# Side-chain preferences of a nanobody modelled against RpfG

The target is the cyclic di-GMP phosphodiesterase response regulator RpfG from Flavobacteriaceae, possibly a single domain of it.

Target sequence: MNNLSFFLIDDDEIFQFIMKNTIAEISPDIKIKFFSDGEKGMDFLKQNLGAATNLPDIILLDVNMPFMDGWEFLKEYKSLQTQIKKDVNIYLLTSSNNPHDIAMAKEISELSGYLVKPISKEGIKNLITNFPTTKWYNNEF

The site is largely helical. On the target, Trp71, Met104 and Ile108 offer a hydrophobic surface, Asp69 and Glu72 form an acidic patch, and His100 provides a ring for packing and hydrogen bonding.

Starting nanobody: QVQLQESGGGLVQAGGSLRLSCAASGSISGGAQITWYRQAPGKQREWVATMRPSGSTFYASSVEGRFTLSRDNAKNTVYLQMNSLKPEDTAVYYCNLWRDDVDYWGQGTQVTVSS

This is the structural model for those sequences.
Amino acid sequence: MNNLSFFLIDDDEIFQFIMKNTIAEISPDIKIKFFSDGEKGMDFLKQNLGAATNLPDIILLDVNMPFMDGWEFLKEYKSLQTQIKKDVNIYLLTSSNNPHDIAMAKEISELSGYLVKPISKEGIKNLITNFPTTKWYNNEF
Amino acid sequence: QVQLQESGGGLVQAGGSLRLSCAASGSISGGAQITWYRQAPGKQREWVATMRPSGSTFYASSVEGRFTLSRDNAKNTVYLQMNSLKPEDTAVYYCNLWRDDVDYWGQGTQVTVSS
């Protein structure tokens, strides 16, 4: 838990700021890296395939982003994942309760969960506390 | 206000093909997300395929490579081309349209694949 590493892939700078502060309040030892779109996040992963210390334990992945959205990121990630030498848990973030996106997300084996924004401090705390569980996780608290 | 009607189901031998149609009474351009589900007797409804508003398509692992989504905006119709059909594909197939947080469903079309 003390050495957990997060990537937040989300173009919302206000949300990034809120998440930075929320995670720091829960545990100052948790590392978080920010990417403003899926393409930047994907490029970083590709550049660090052999460097597990630079790879995340958890990716919080926004759906609606310019250039490469969250679904396109997941399609690309599927092709990459056999080269990533670390267990990476990806949680999809959305501002919408679209039940059809939830149905699709449950069938994508690269995903560990689906979270509806805004994500509460308790929701993030529960995510951290239950790591590295393989259970499907959502923030229905 | 949109109404959906599925068609193109039927009985087909294993290895065969069918094309399902989902015809909408209104425009499907401009932000519509189309999803196909299927439900076999005694089973939960399962996700089959989605076409996002961008036109990007996604498929369940059980159908990927065999099923293809397409659409014809002039006819307000979405197609599910189903190739290399297996008995496990036997189900009622449902078309869903999601737009502006509104959910539209068709009545379903039966697909039966014999061995």
């Amino acid at each position: 838990m003390n050495n957990l590493s997060f990537f937040l892939i989300d173009d919302d700078e206000i949300f990034q700021f809120i998440m930075k502060n929320t995670i720091a309040e829960i545990s100052p030892d948790i590392k978080i890296k920010f990417f403003s779109d899926g393409e930047k996040g994907m490029d970083f992963l590709k550049q660090n395939l052999g460097a597990a210390t630079n790879l995340p334990d958890i990716i919080l992945l926004d759906v609606n982003m310019p250039f490469m959205d969250g679904w396109e990121f997941l399609k690309e990630y599927k092709s990459l994942q056999t080269q990533i030498k670390k267990d990476v848990n990806i949680y999809l973030l959305t501002s919408s309760n679209n039940p059809h996106d939830i149905a699709m997300a449950k069938e994508i084996s690269e995903l560990s969960g689906y979270l509806v924004k805004p994500i509460s401090k308790e929701g993030i705390k529960n995510l951290i506390t239950n790591f590295p569980t393989t259970k499907w996780y959502n923030n229905e608290f | 206000q949109v109404q959906l009607q599925e068609s193109g189901g039927g009985l087909v031998q294993a290895g065969g093909s069918l094309r399902l149609s989902c015809a909408a009474s209104g425009s499907i351009s401009g932000g519509a997300q189309i999803t196909w589900y299927r439900q076999a007797p005694g089973k939960q409804r399962e996700w089959v395929a989605t076409m996002r508003p961008s036109g990007s398509t996604f498929y369940a692992s059980s159908v990927e490579g065999r099923f293809t989504l397409s659409r014809d905006n002039a006819k307000n119709t979405v197609y599910l081309q189903m190739n290399s059909l297996k008995p496990e594909d036997t189900a009622v197939y449902y078309c869903n349209l999601w737009r502006d947080d509104v959910d539209y469903w068709g009545q379903g079309t039966q697909v039966t694949v014999s061995s």

Both chains are numbered sequentially, without an antibody numbering scheme. All structures and changes in binding come from computation rather than experiment. Each variant is compared with the working design, the best sequence up to that point.

## 1. A32S + S54R

With A32S + S54R, predicted affinity falls, and the starting design stays. Binder Arg54 gains a salt bridge to target Asp69, while binder Trp47 loses its packing against target Ala103. Position 32 makes no lasting contact either way. These contacts do not clearly explain the decline.

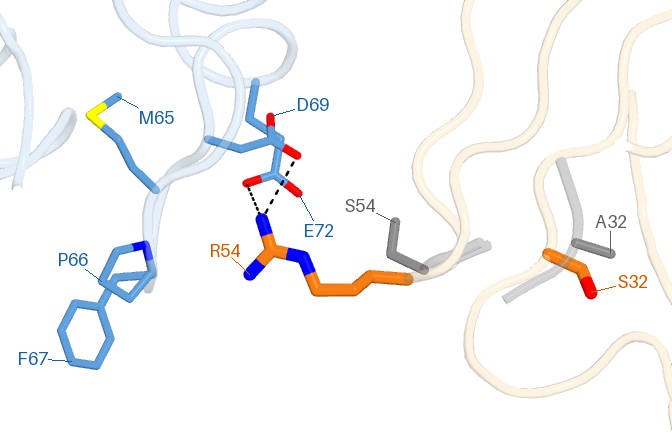
S54R and A32S near target Phe67, Asp69 and Glu72, with old side chains gray, new ones orange and target residues blue. In every panel, a dashed line is a polar contact in that particular model; the text follows the consensus of the predictions, so the two can differ.

## 2. R52T + W98Y

Predicted binding is stronger with R52T + W98Y, which becomes the working design. Binder Thr52 still lies against target Trp71 but gives up arginine's salt bridge to target Asp101. The smaller Tyr98 keeps target Asn98 and His100 and releases Pro99. Elsewhere, binder Ser54 gains a hydrogen bond to target Asp69, and binder Phe58 reaches target Ile108. Less bulk may let the surfaces settle together, though neither substitution can be credited alone.

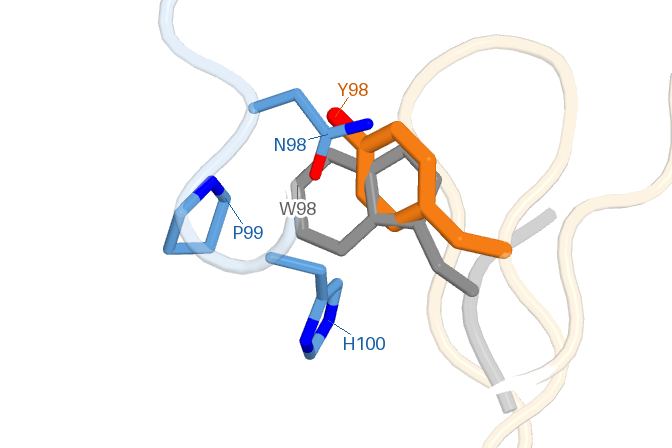
W98Y beside target Asn98, Pro99 and His100.

## 3. T50D + F58L

T50D + F58L lowers predicted affinity sharply and is discarded. No reliable complex emerges, so only the old contacts can be read: binder Thr50 touches target Met104, and binder Phe58 spans target Trp71, Lys75, Met104 and Ile108. Adding a charge and removing a ring plausibly suit this largely nonpolar surface poorly.

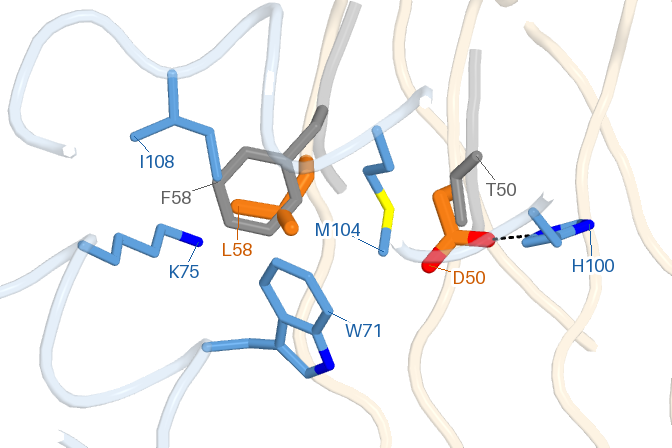
F58L and T50D with target Trp71, Lys75, Met104 and Ile108.

## 4. N96S + D103L

For N96S + D103L, predicted binding is much weaker, and neither substitution is kept. Binder Ser96 preserves asparagine's contacts with target His100, but Leu103 loses aspartate's hydrogen bond to that ring and merely rests against it and target Pro99. Binder Tyr98 also leaves His100. The histidine may need polar partners more than additional hydrocarbon.

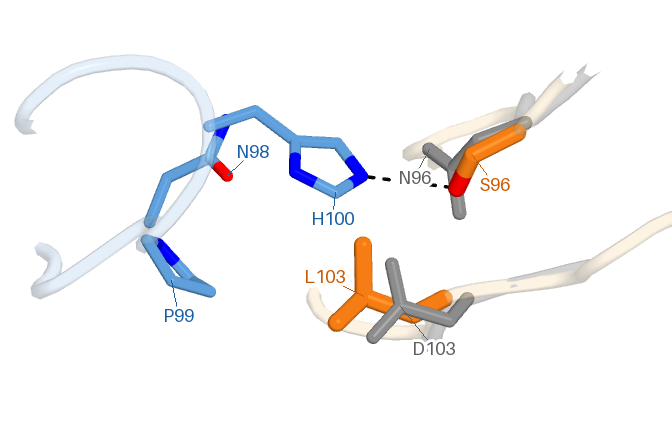
D103L and N96S around target Asn98, Pro99 and His100.

## 5. G30S + S54R

Predicted affinity rises with G30S + S54R, and both join the working design. Where binder Ser54 offers a hydrogen bond to target Asp69, arginine forms salt bridges with Asp69 and Glu72, packs against both, and hydrogen-bonds to the backbone of target Phe67. Position 30 has no stable contact, so charge complementarity is the likelier explanation, although it is not isolated. The contrast with variant 1 suggests that context matters, perhaps because binder Arg52 is now gone.

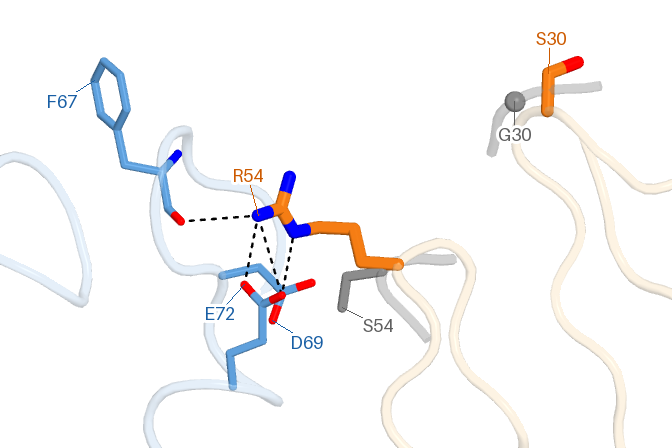
S54R and G30S, shown with target Phe67, Asp69 and Glu72.

## 6. G31S + A32S

G31S + A32S leaves predicted affinity essentially unchanged and is not carried forward. Neither CDR1 position engages the target consistently, before or after, so the added hydroxyls presumably find no partner there.

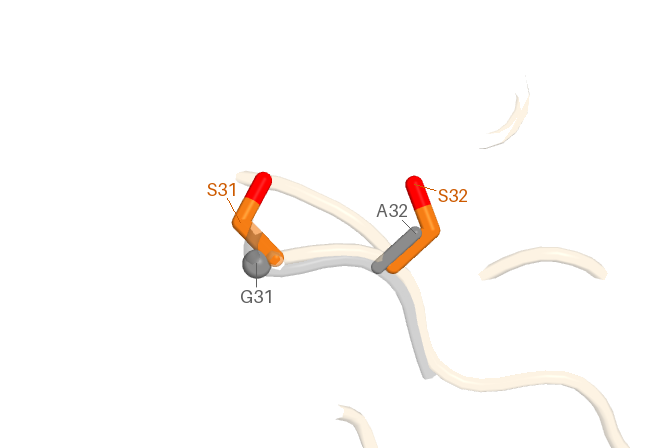
G31S and A32S, with no target residue near enough to draw.

## 7. T52N + Y98W

Predicted affinity falls steeply with T52N + Y98W, so the working design stands. Binder Asn52 trades packing against target Trp71 for a hydrogen bond to Asp69. Binder Trp98 regains target Pro99 but loses tyrosine's hydrogen bond to the backbone of target Asn97. Binder Phe58 also shifts from target Ile108 to Glu72. The new contacts apparently fail to repay those lost.

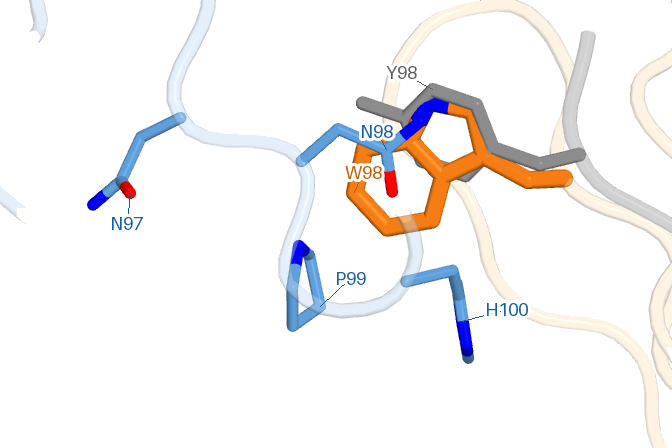
Y98W beside target Asn97, Asn98, Pro99 and His100.

## 8. T52S + D101S

T52S + D101S makes predicted binding far weaker and is set aside. Binder Ser52 still meets target Trp71, and binder Asp101 only grazes target Asn97 before its replacement. Threonine's methyl group or the conformation of CDR3 may matter, but the contacts leave so large a loss unexplained.

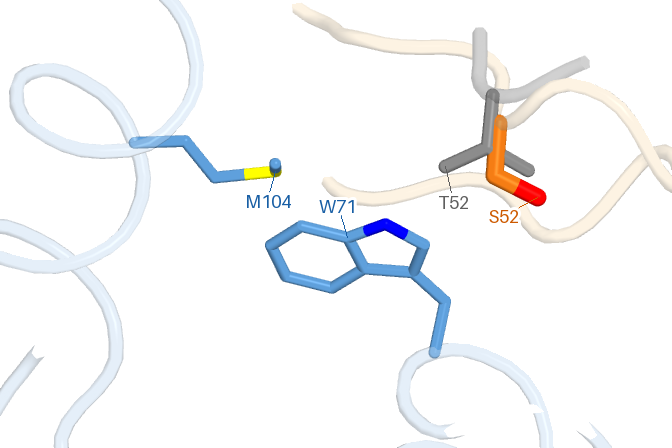
T52S with target Trp71 and Met104.

## 9. Q33F + S56A

With Q33F + S56A, predicted affinity falls greatly, and the pair is dropped. The variant cannot be placed on the target with confidence. Phenylalanine cannot reproduce the hydrogen bond from binder Gln33 to target Asp101, which may cost more than altering binder Ser56, a residue that only brushes target Trp71 and Glu72.

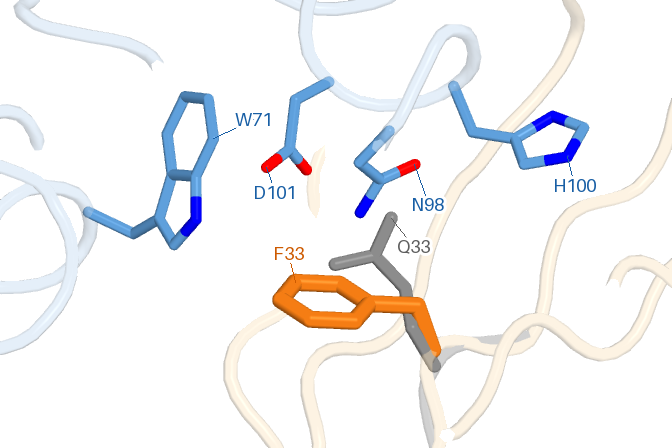
Q33F laid onto the earlier design's pose, near target Trp71, Asn98, His100 and Asp101.

## 10. F58V + N96H

Much weaker predicted binding follows F58V + N96H, which is not retained. The bound arrangement is uncertain. Valine probably cannot cover the target surface from Trp71 to Ile108 as binder Phe58 does, and a histidine replacing binder Asn96 may crowd target His100.

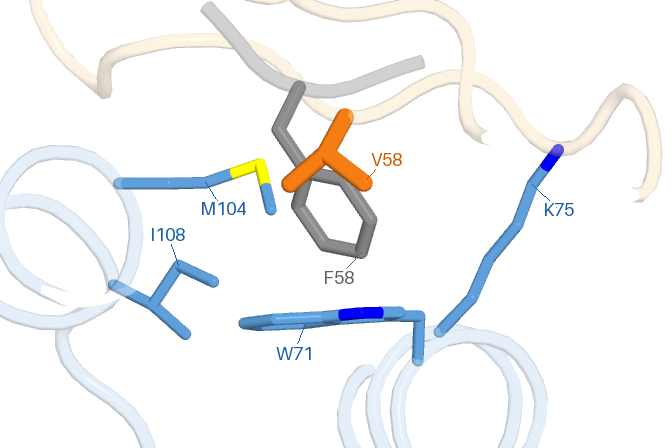
F58V among target Trp71, Lys75, Met104 and Ile108.

## 11. F58A + D101P

F58A + D101P brings a large fall in predicted affinity, leaving the working design in place. Again there is no dependable pose. Alanine removes the binder ring that covers target Trp71 and Met104, while proline may distort CDR3, even though binder Asp101 hardly meets the target.

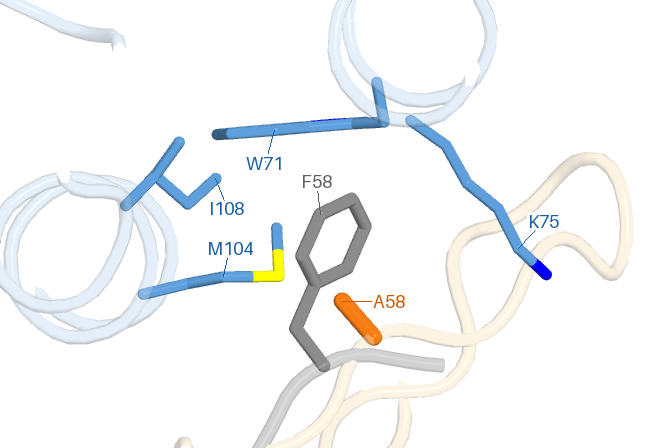
F58A with target Trp71, Lys75, Met104 and Ile108.

## 12. R54Y + Y98N

Predicted binding is far weaker for R54Y + Y98N, and the variant is discarded. Its placement is unresolved, but two sets of contacts are at risk. Binder position 54 loses the charge that pairs with target Asp69 and Glu72, and binder position 98 loses the ring that lies against target Asn98 and His100.

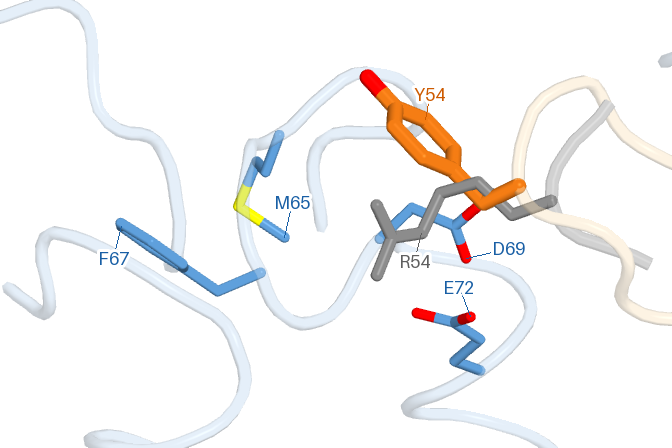
R54Y near target Met65, Phe67, Asp69 and Glu72.

## 13. S56K + D101L

With S56K + D101L, predicted affinity drops markedly, and neither change is adopted. No trustworthy complex is obtained, and the marginal contacts of binder Ser56 and Asp101 do not explain why. Placing a positive charge near target Glu72 evidently does not guarantee a predicted gain.

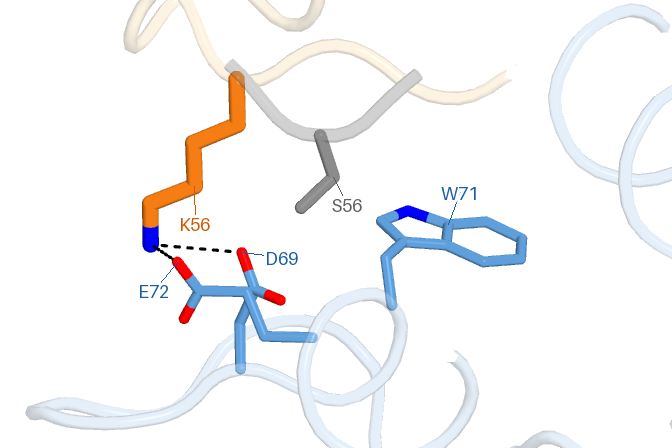
S56K beside target Asp69, Trp71 and Glu72.

## 14. T52N + T57L

T52N + T57L greatly weakens predicted binding and is not kept. Binder position 57 retains its backbone hydrogen bond to target Lys75. As in variant 7, binder Asn52 leaves target Trp71 for Asp69, possibly competing with binder Arg54, which loses its bond to target Phe67 and its packing against Glu72. The hydrogen bond from binder Gln33 to target Asp101 also disappears.

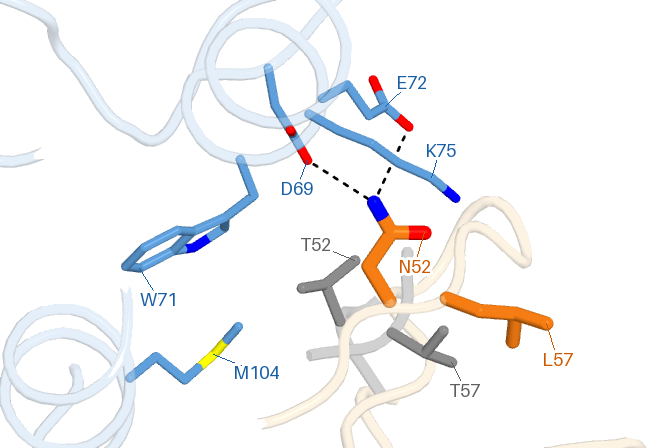
T52N and T57L with target Asp69, Trp71, Glu72 and Lys75.

## 15. T35I + R54F

Predicted affinity falls substantially with T35I + R54F, and the working design is unchanged. Binder Phe54 still lies against target Asp69 and Glu72 but cannot form salt bridges, suggesting that bulk is no substitute for charge. Binder Ile35 now presses against target His100 while binder Asn96 loses its packing there, which may also contribute.

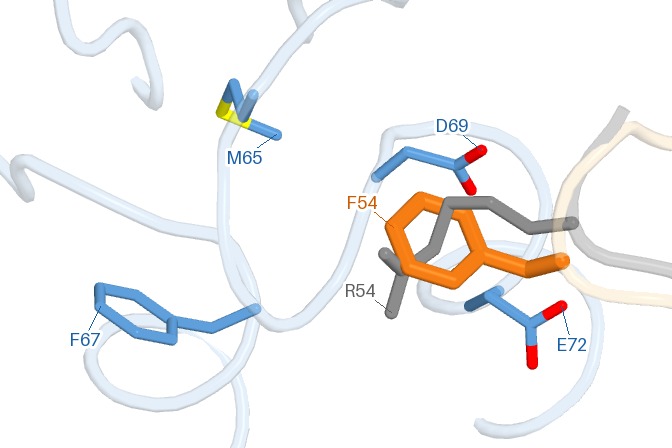
R54F near target Met65, Phe67, Asp69 and Glu72.

## The resulting design and what the site favors

The best design is variant 5, which carries G30S + R52T + S54R + W98Y and is predicted to bind much more strongly than the starting nanobody, with a confidently modelled interface.

Final sequence: QVQLQESGGGLVQAGGSLRLSCAASGSISSGAQITWYRQAPGKQREWVATMTPRGSTFYASSVEGRFTLSRDNAKNTVYLQMNSLKPEDTAVYYCNLYRDDVDYWGQGTQVTVSS

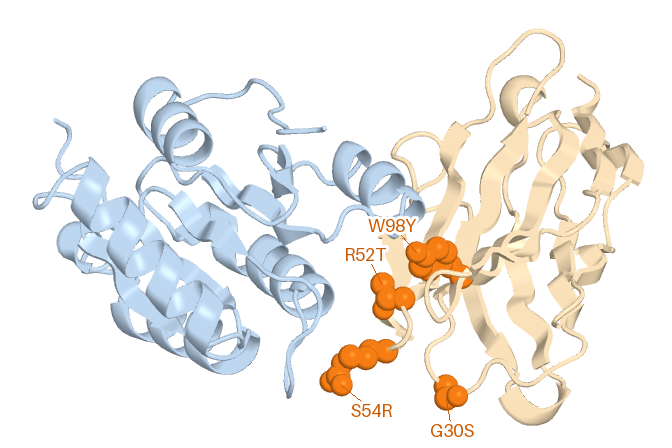
The whole final complex, with the target pale blue, the binder pale orange and side chains that differ from the start as orange spheres.

The predictions favor a binder that covers the target's hydrophobic surface with aromatic rings at positions 47 and 58 and compact threonines at 50 and 52. With Thr52 present, they favor arginine at 54, facing the acidic patch. Target His100 is best served by hydrogen bonds from binder Tyr37, Asn96 and Asp103, together with the rings of binder Tyr98 and Trp105. Binder Gln33 and the backbone at 57 add hydrogen bonds to target Asp101 and Lys75, respectively.

The same predictions argue against shrinking binder Phe58, placing an acid at 50 or asparagine at 52, exchanging Arg54 for an aromatic residue, or making positions 33 and 103 hydrophobic. Every variant replacing binder Asp101 also fares poorly, despite its slight contact. Because the substitutions come in pairs, each of these single-position preferences remains an inference.